Mutations in a minibinder designed against SufU

A phenylalanine set in a loop is the most distinctive residue of the site examined on the target, the bacterial zinc-dependent sulfurtransferase SufU. The site also includes two cysteines, several arginines and a number of aliphatic side chains.

Target sequence: MSALRELYQEVILDHGKAPRNFGKPESATCESNGHNPLCGDTVTIYLTVKDDIVEDVGFEGRGCAISIASASMMTEILRGKSVDEIRDMFERFHHMVTADEAANDGGYDDEDFEKLMVLSGVKEFPMRVKCATLAWHTMQAALKGNDQEVTTE

Starting binder sequence, 76 residues: NDPLDAVRNFLAEIEGGAERLRSRRLYRRVMDYYDRARRLYREMQRAYRAGDDREGDRLLERARESMDLAYLTFMQ

Here is the predicted structure of the unmutated complex.
Amino acid sequence: MSALRELYQEVILDHGKAPRNFGKPESATCESNGHNPLCGDTVTIYLTVKDDIVEDVGFEGRGCAISIASASMMTEILRGKSVDEIRDMFERFHHMVTADEAANDGGYDDEDFEKLMVLSGVKEFPMRVKCATLAWHTMQAALKGNDQEVTTE
Amino acid sequence: NDPLDAVRNFLAEIEGGAERLRSRRLYRRVMDYYDRARRLYREMQRAYRAGDDREGDRLLERARESMDLAYLTFMQ
């Protein structure tokens, strides 16, 4: 039995039960809502953006442990990053949860990205990929100022 | 959204990976969590039909938690 996979489970459960940055920050400058109609997940992402830097992130939501943990970890990772860095991070994360990583990961280490590896097992479950990415798609909509609710469909 | 969709989807999602469960103990843990979630969904349905929405909401939350454990255990 893999000790690494047991650790991943514990991290996901911890963030699901004790999500970080839960709630609307007082300084929020933009927000967006998202939902996954297949499992009923909902999320609202709040951002404080100044000079293309995400200075603060919060969220509210309800759903499975995977979606809540993804949002919780995202709020910790995005703080202090530029919009461009966030776009690159999301593209790498999306690739990890949807693609076969065996071919070319290159050994590059990013401590913030390494935290997201606890979610890598969702690639085995297409419906769970939608849970893992909902918060990230919703965050991108908030940055663009999109008024429409984000849906995984 | 049918609250039973999560329960229904679980069986389909694990069908291709069921042989990857390495021990009968791990498989039993997965199925125990899934069976608990099924019972809680049925109780939830009864609560909503009886008009007890607060109890229905509680049962739905407990069922979701049990499904979370089934998925996370299967991912090990």

All structures and binding effects below, however plausible, were computed rather than measured. Each variant was made from, and compared with, the best design so far, called the template. The first template was the starting binder, which could not be placed reliably on the target.

Introduced into the template, F74L produced a large predicted gain in binding. The binder now took up a defined position, with L74, in helix 3, resting against target F125. Leucine may fit beside that ring more easily than a bulkier phenylalanine, although the starting model offered no dependable contacts for comparison. This variant became the template.

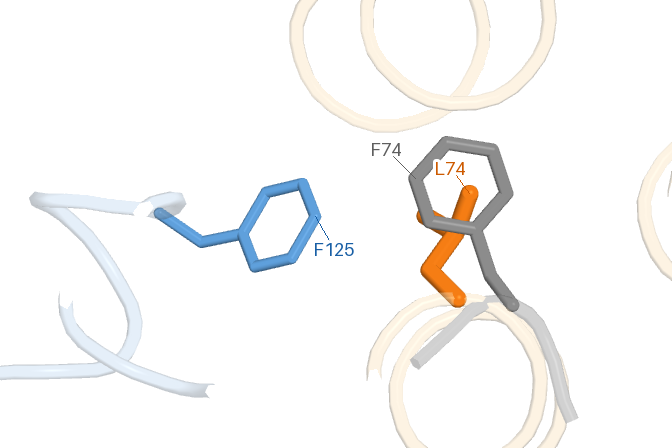
F74L beside target F125, with the old side chain in gray, the new one in orange and the target in blue. In every panel, a dashed line is a polar contact in that particular model; only those that persist from model to model count as bonds in the text.

Were L74Y adopted, the target was predicted to be held far more weakly. Tyrosine still met target F125, and contacts appeared elsewhere, including a salt bridge from binder E13 to target R128, but binder F10 lost its packing against target L38, C39 and M127. Since both phenylalanine and tyrosine fared much worse than leucine, a ring at position 74 probably disturbs how the binder sits. L74 was retained.

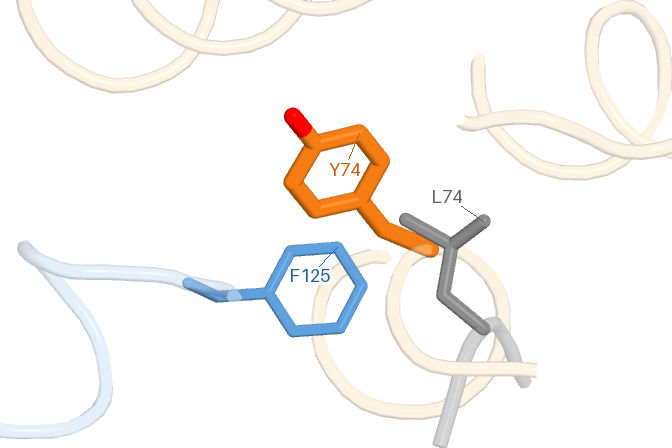
L74Y beside target F125.

The binder with M75I roughly matched the template in predicted binding. In helix 3, methionine had lain against target G121, V122 and F125. Isoleucine kept those contacts, reached target I66 and formed a backbone hydrogen bond to target R5. The additions brought no evident benefit, suggesting that either nonpolar side chain covers this patch adequately. M75 stayed.

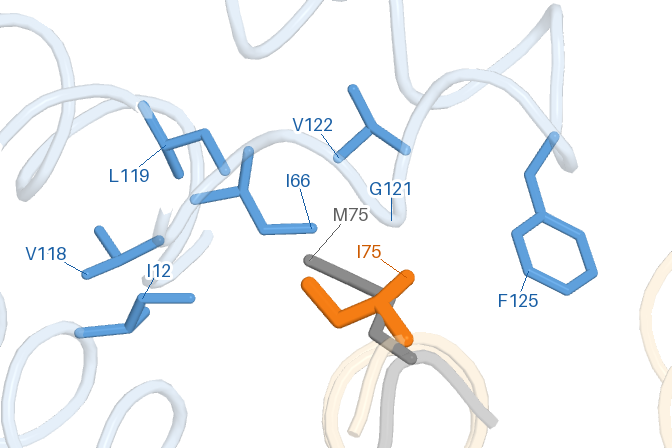
M75I among target I66, G121, V122 and F125.

For F10N, the predicted binding outlook was positive. In helix 1, phenylalanine had packed against target L38, C39 and M127, whereas asparagine formed a hydrogen bond to target R128. Binder D68 also gained contact with target A65, while binder R64 lost a hydrogen bond to the backbone of target C39. A small amide that accepts a hydrogen bond may suit the neighborhood of an arginine better than a large nonpolar ring. F10N was carried forward with F74L.

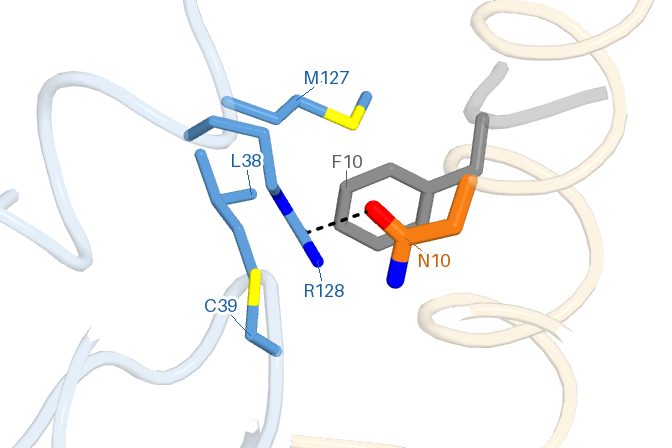
F10N with target L38, C39, M127 and R128.

As a variant of the template, N10D + M75T was a far weaker predicted binder. Aspartate turned the hydrogen bond to target R128 into a salt bridge, and binder Y71 gained a hydrogen bond to the same arginine. Threonine kept target G121 and F125 but no longer reached I66 or V122. The lost nonpolar packing may have outweighed the new polar contacts, though the two mutations were not separated. Neither was kept.

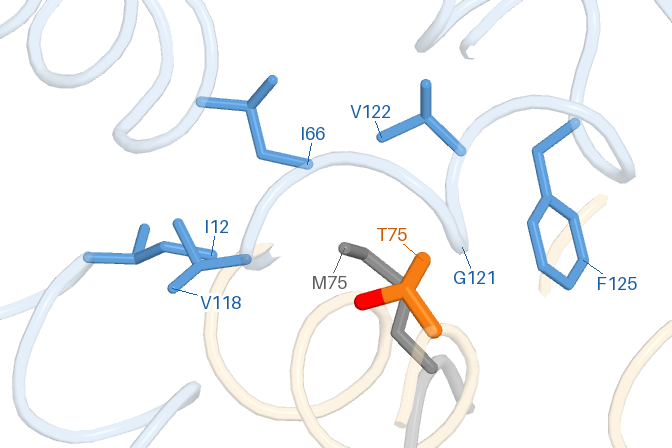
M75T among target I66, G121, V122 and F125.

Placed in the template, D68Y caused a large loss in computed binding. The aspartate, in helix 3, had nestled against target C64 and A65 and formed a hydrogen bond to the backbone of A65. With tyrosine, no reliable bound arrangement emerged. So close an approach to the target backbone probably leaves little room for a ring, and the mutation was discarded.

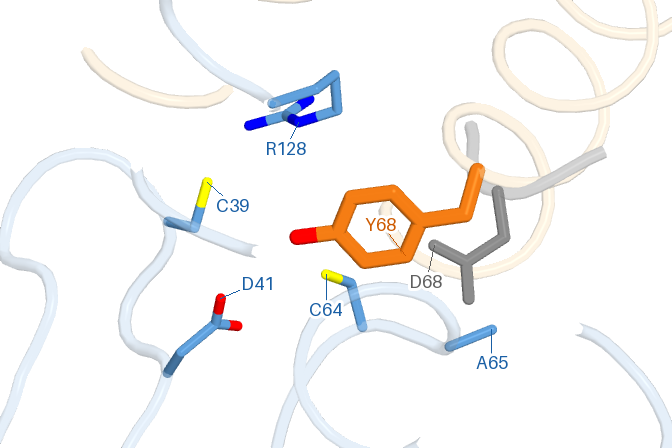
D68Y with target C39, D41, C64, A65 and R128.

With Y71F adopted, the target would be held about as tightly, according to the prediction. The tyrosine, in helix 3, had leaned on target F125 and R128. Phenylalanine kept only the contact with that arginine, which also gained a salt bridge from binder E13. The hydroxyl therefore seemed dispensable, but removing it offered no advantage, and Y71 remained.

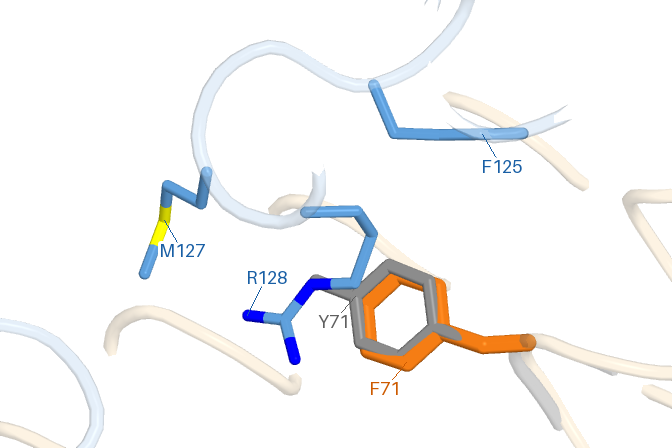
Y71F near target F125, M127 and R128.

The binder with M75Q was predicted to underperform the template. Methionine in this template touched target I66, G121, V122 and F125, while glutamine retained only G121 and F125. The two side chains are similar in length, so the likely cost was a polar amide facing a hydrophobic patch. The template was unchanged.

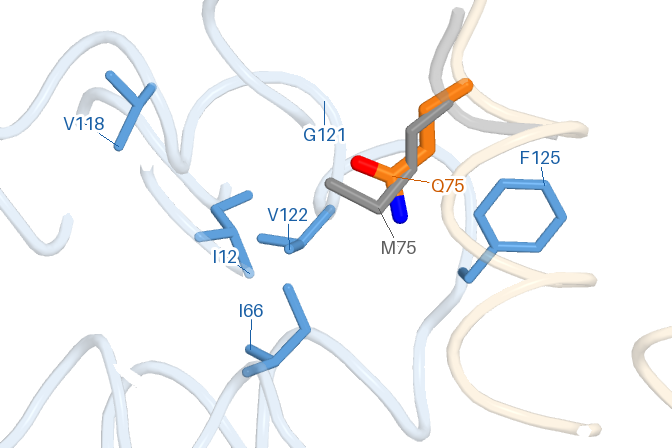
M75Q among target I66, G121, V122 and F125.

The computed binding outlook for N10Y + R64K was strongly negative. Tyrosine lay against target R128 without the hydrogen bond that asparagine had made. In helix 3, arginine had packed along target G63 and C64, whereas lysine put its positive charge near target R62. Binder M75 also lost touch with target I66. The missing hydrogen bond and charge repulsion could both have contributed, and the pair was dropped.

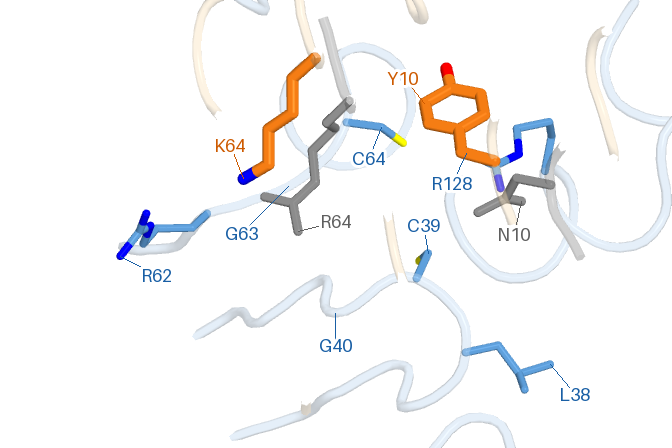
N10Y + R64K with target R62, G63, C64 and R128.

As a variant of the template, N9T + L72H was expected to be a weaker binder. Position 9, in helix 1, contacted target M127 with either side chain. In helix 3, leucine had covered target Q9, I12 and L13; histidine gained a hydrogen bond to Q9 but lost I12. Despite some new packing elsewhere, binder D68 let go of target A65, and binder Q76 lost its hydrogen bond to target Q9. A polar ring on a largely aliphatic surface is a plausible cause, though it was not tested alone. Both mutations were set aside.

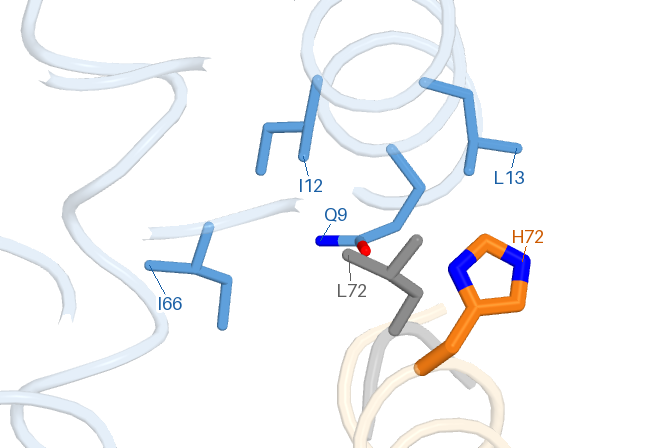
L72H against target Q9, I12, L13 and I66.

Introduced into the template, L26F produced essentially no change in predicted binding. Leucine, in helix 2, had touched target M1, while phenylalanine made no persistent contact. This interaction at the very end of the target chain apparently contributed little. L26 was left in place.

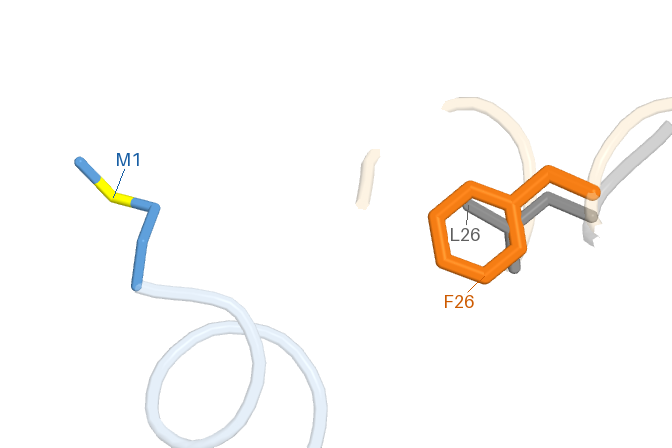
L26F near target M1.

Were M75S adopted, the modelled hold on the target would be far weaker. Serine only grazed target R5, G121 and F125, giving up methionine's packing across I66, G121, V122 and F125. Binder N1 also parted from target P37. Serine is both short and polar, which may explain why it fared even worse against the template than glutamine had. It was not retained.

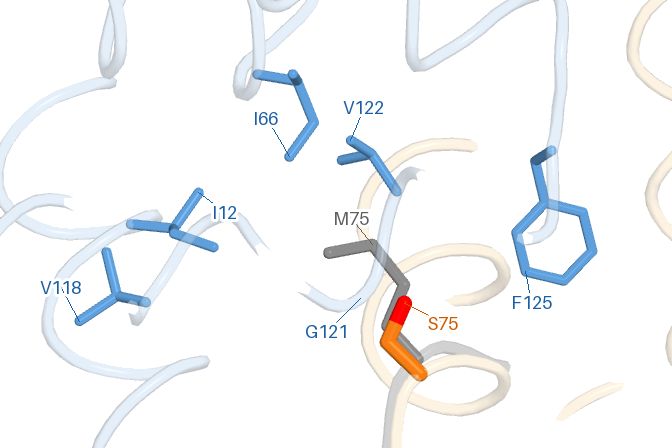
M75S among target I66, G121, V122 and F125.

The binder with R64N fell short of the template in predicted binding. Arginine had lain along target G63 and C64, but asparagine found no lasting partner, and binder N1 again lost target P37. The shorter side chain probably could not span the distance to this target loop, so R64 stayed.

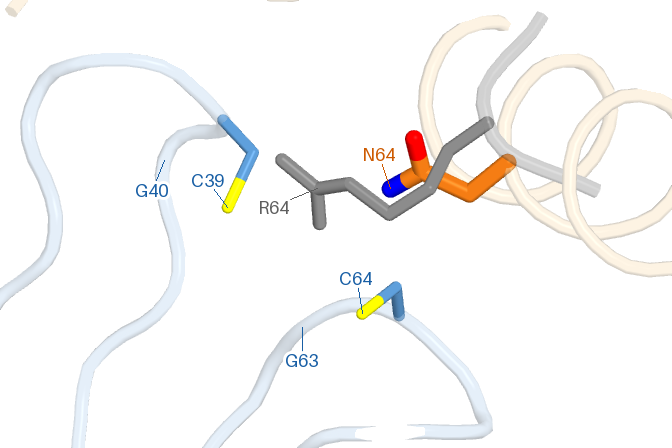
R64N with target C39, G40, G63 and C64.

For R64T + D68V, the predicted binding outlook was strongly negative. Threonine merely brushed target C64, where arginine had packed against both G63 and C64. Valine preserved aspartate's contacts with target C64 and A65, but its side chain could not form the hydrogen bond to the A65 backbone. Binder M75 also lost target I66. Reduced reach and the missing hydrogen bond may each have loosened helix 3, and neither mutation was kept.

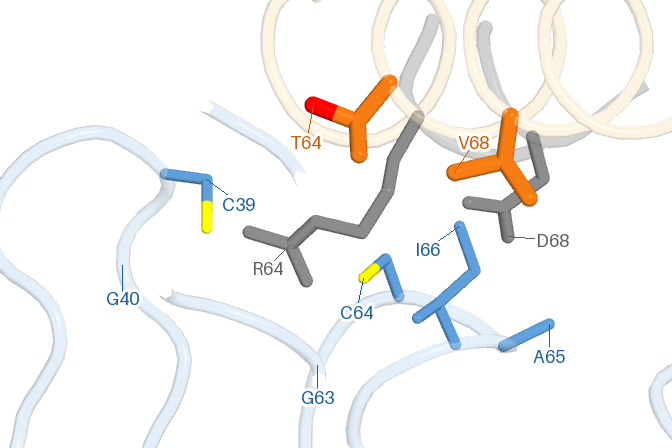
R64T + D68V with target G63, C64, A65 and I66.

As a variant of the template, D2E + D57E was a stronger predicted binder. Neither aspartate had made a consistent contact. In helix 1, E2 formed a hydrogen bond to target H35 and packed against target P37, which binder N1 released; in helix 3, E57 only skimmed target R62. Binder N10 added a hydrogen bond to the backbone of target L38. Glutamate carries the same charge one methylene farther out, so added reach is a reasonable explanation. The contacts point toward position 2, but neither mutation was tested alone. Both entered the template.

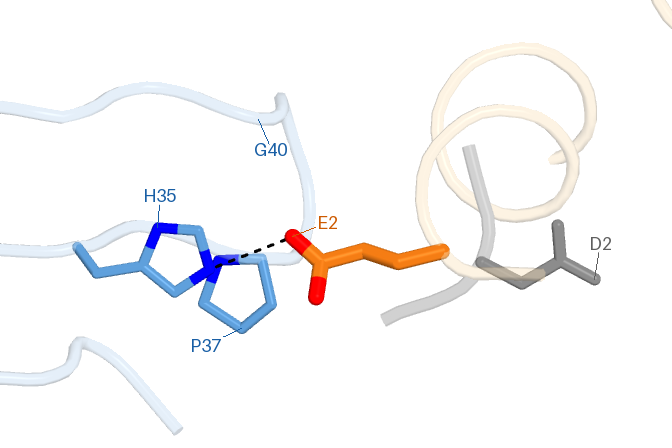
D2E with target H35, P37 and G40.

Introduced into this new template, L26V left computed binding about the same. Valine lost leucine's contact with target M1 and made no steady replacement. As with phenylalanine, the result suggested that this helix 2 position was peripheral, and the mutation was not carried forward.

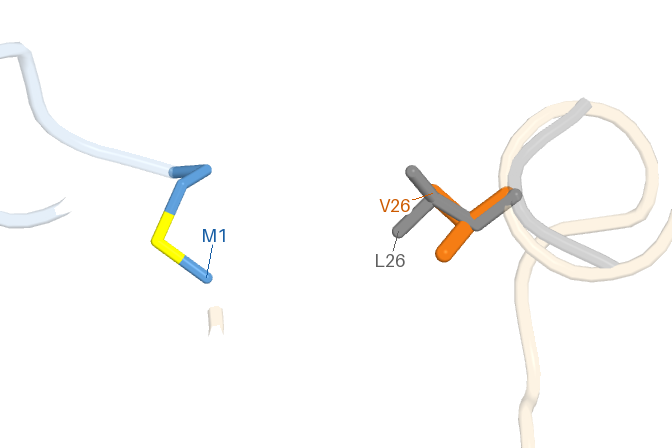
L26V near target M1.

With N10Y + L74F adopted, the target was expected to be held far more weakly. Tyrosine packed against target C39, M127 and R128, sacrificing asparagine's hydrogen bonds to R128 and the L38 backbone. Phenylalanine, like leucine, touched target F125, but binder R64 lost target G63 and C64, and binder L26 lost target M1. The result agreed with the earlier single mutations, in which smaller residues did better than rings at both positions, although the share of each here was unresolved. The template was retained.

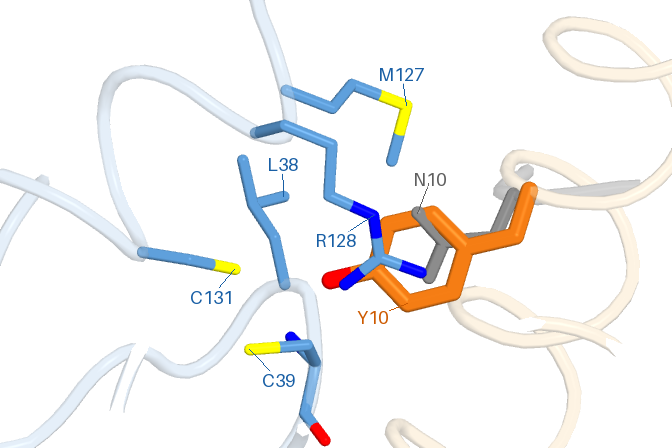
N10Y with target L38, C39, M127 and R128.

The binder with E13V + E61W was predicted to underperform the template by a wide margin. In helix 1, E13 had packed against target F125 and M127 and formed a hydrogen bond to the M127 backbone; valine kept only F125. In helix 3, tryptophan settled on target R62 and G63, where glutamate had scarcely reached R62. Binder E2 lost target H35 and P37, and binder A6 lost target C39. The new packing apparently could not offset a loosened helix 1, though either mutation might have caused that shift. Both were rejected.

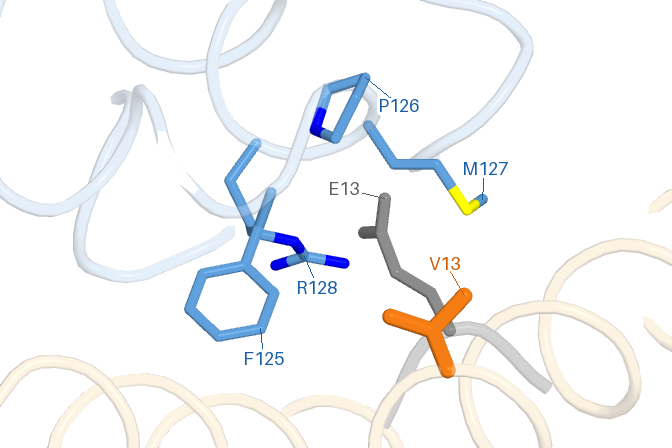
E13V beside target F125, P126, M127 and R128.

The best design overall carried D2E + F10N + D57E + F74L. Its predicted binding was far better than that of the starting binder, and its interface was modelled with confidence.

Final binder sequence: NEPLDAVRNNLAEIEGGAERLRSRRLYRRVMDYYDRARRLYREMQRAYRAGDDREGERLLERARESMDLAYLTLMQ

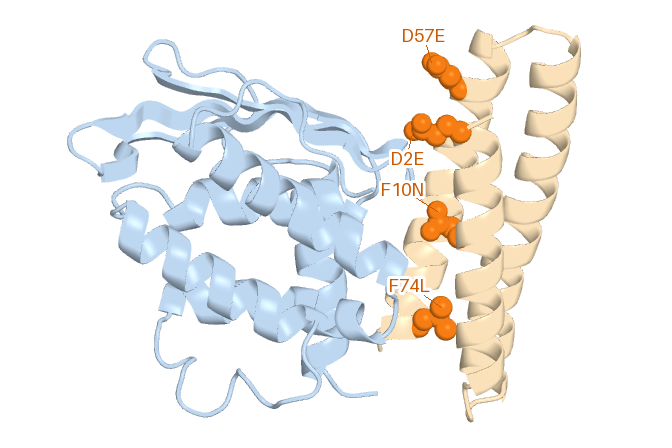
The final complex, with the target in pale blue, the binder in pale orange and side chains that differ from the start as orange spheres.

Against this site, the predictions favored a binder whose helix 3 covers the target's nonpolar surface with well-fitted side chains. That meant leucine at binder position 74 against target F125, and methionine or isoleucine at 75 over target I66, G121, V122 and F125. Either tyrosine or phenylalanine served at binder position 71 beside target R128. Leucine at 72 appeared to suit target I12 and L13, on the evidence of one paired change.

Around this packing, the predictions favored polar side chains of suitable length: binder N10 bonding to target R128 and the L38 backbone, binder D68 to the backbone of target A65, and a long binder R64 reaching target G63 and C64. Paired mutations also supported glutamate at binder position 13, by the backbone of target M127, and at position 2, by target H35 and P37. Binder position 26 mattered little among the residues tried. The models disfavored aromatic rings at binder positions 10, 68 and 74, small or polar residues at 75, and a shortened side chain at 64.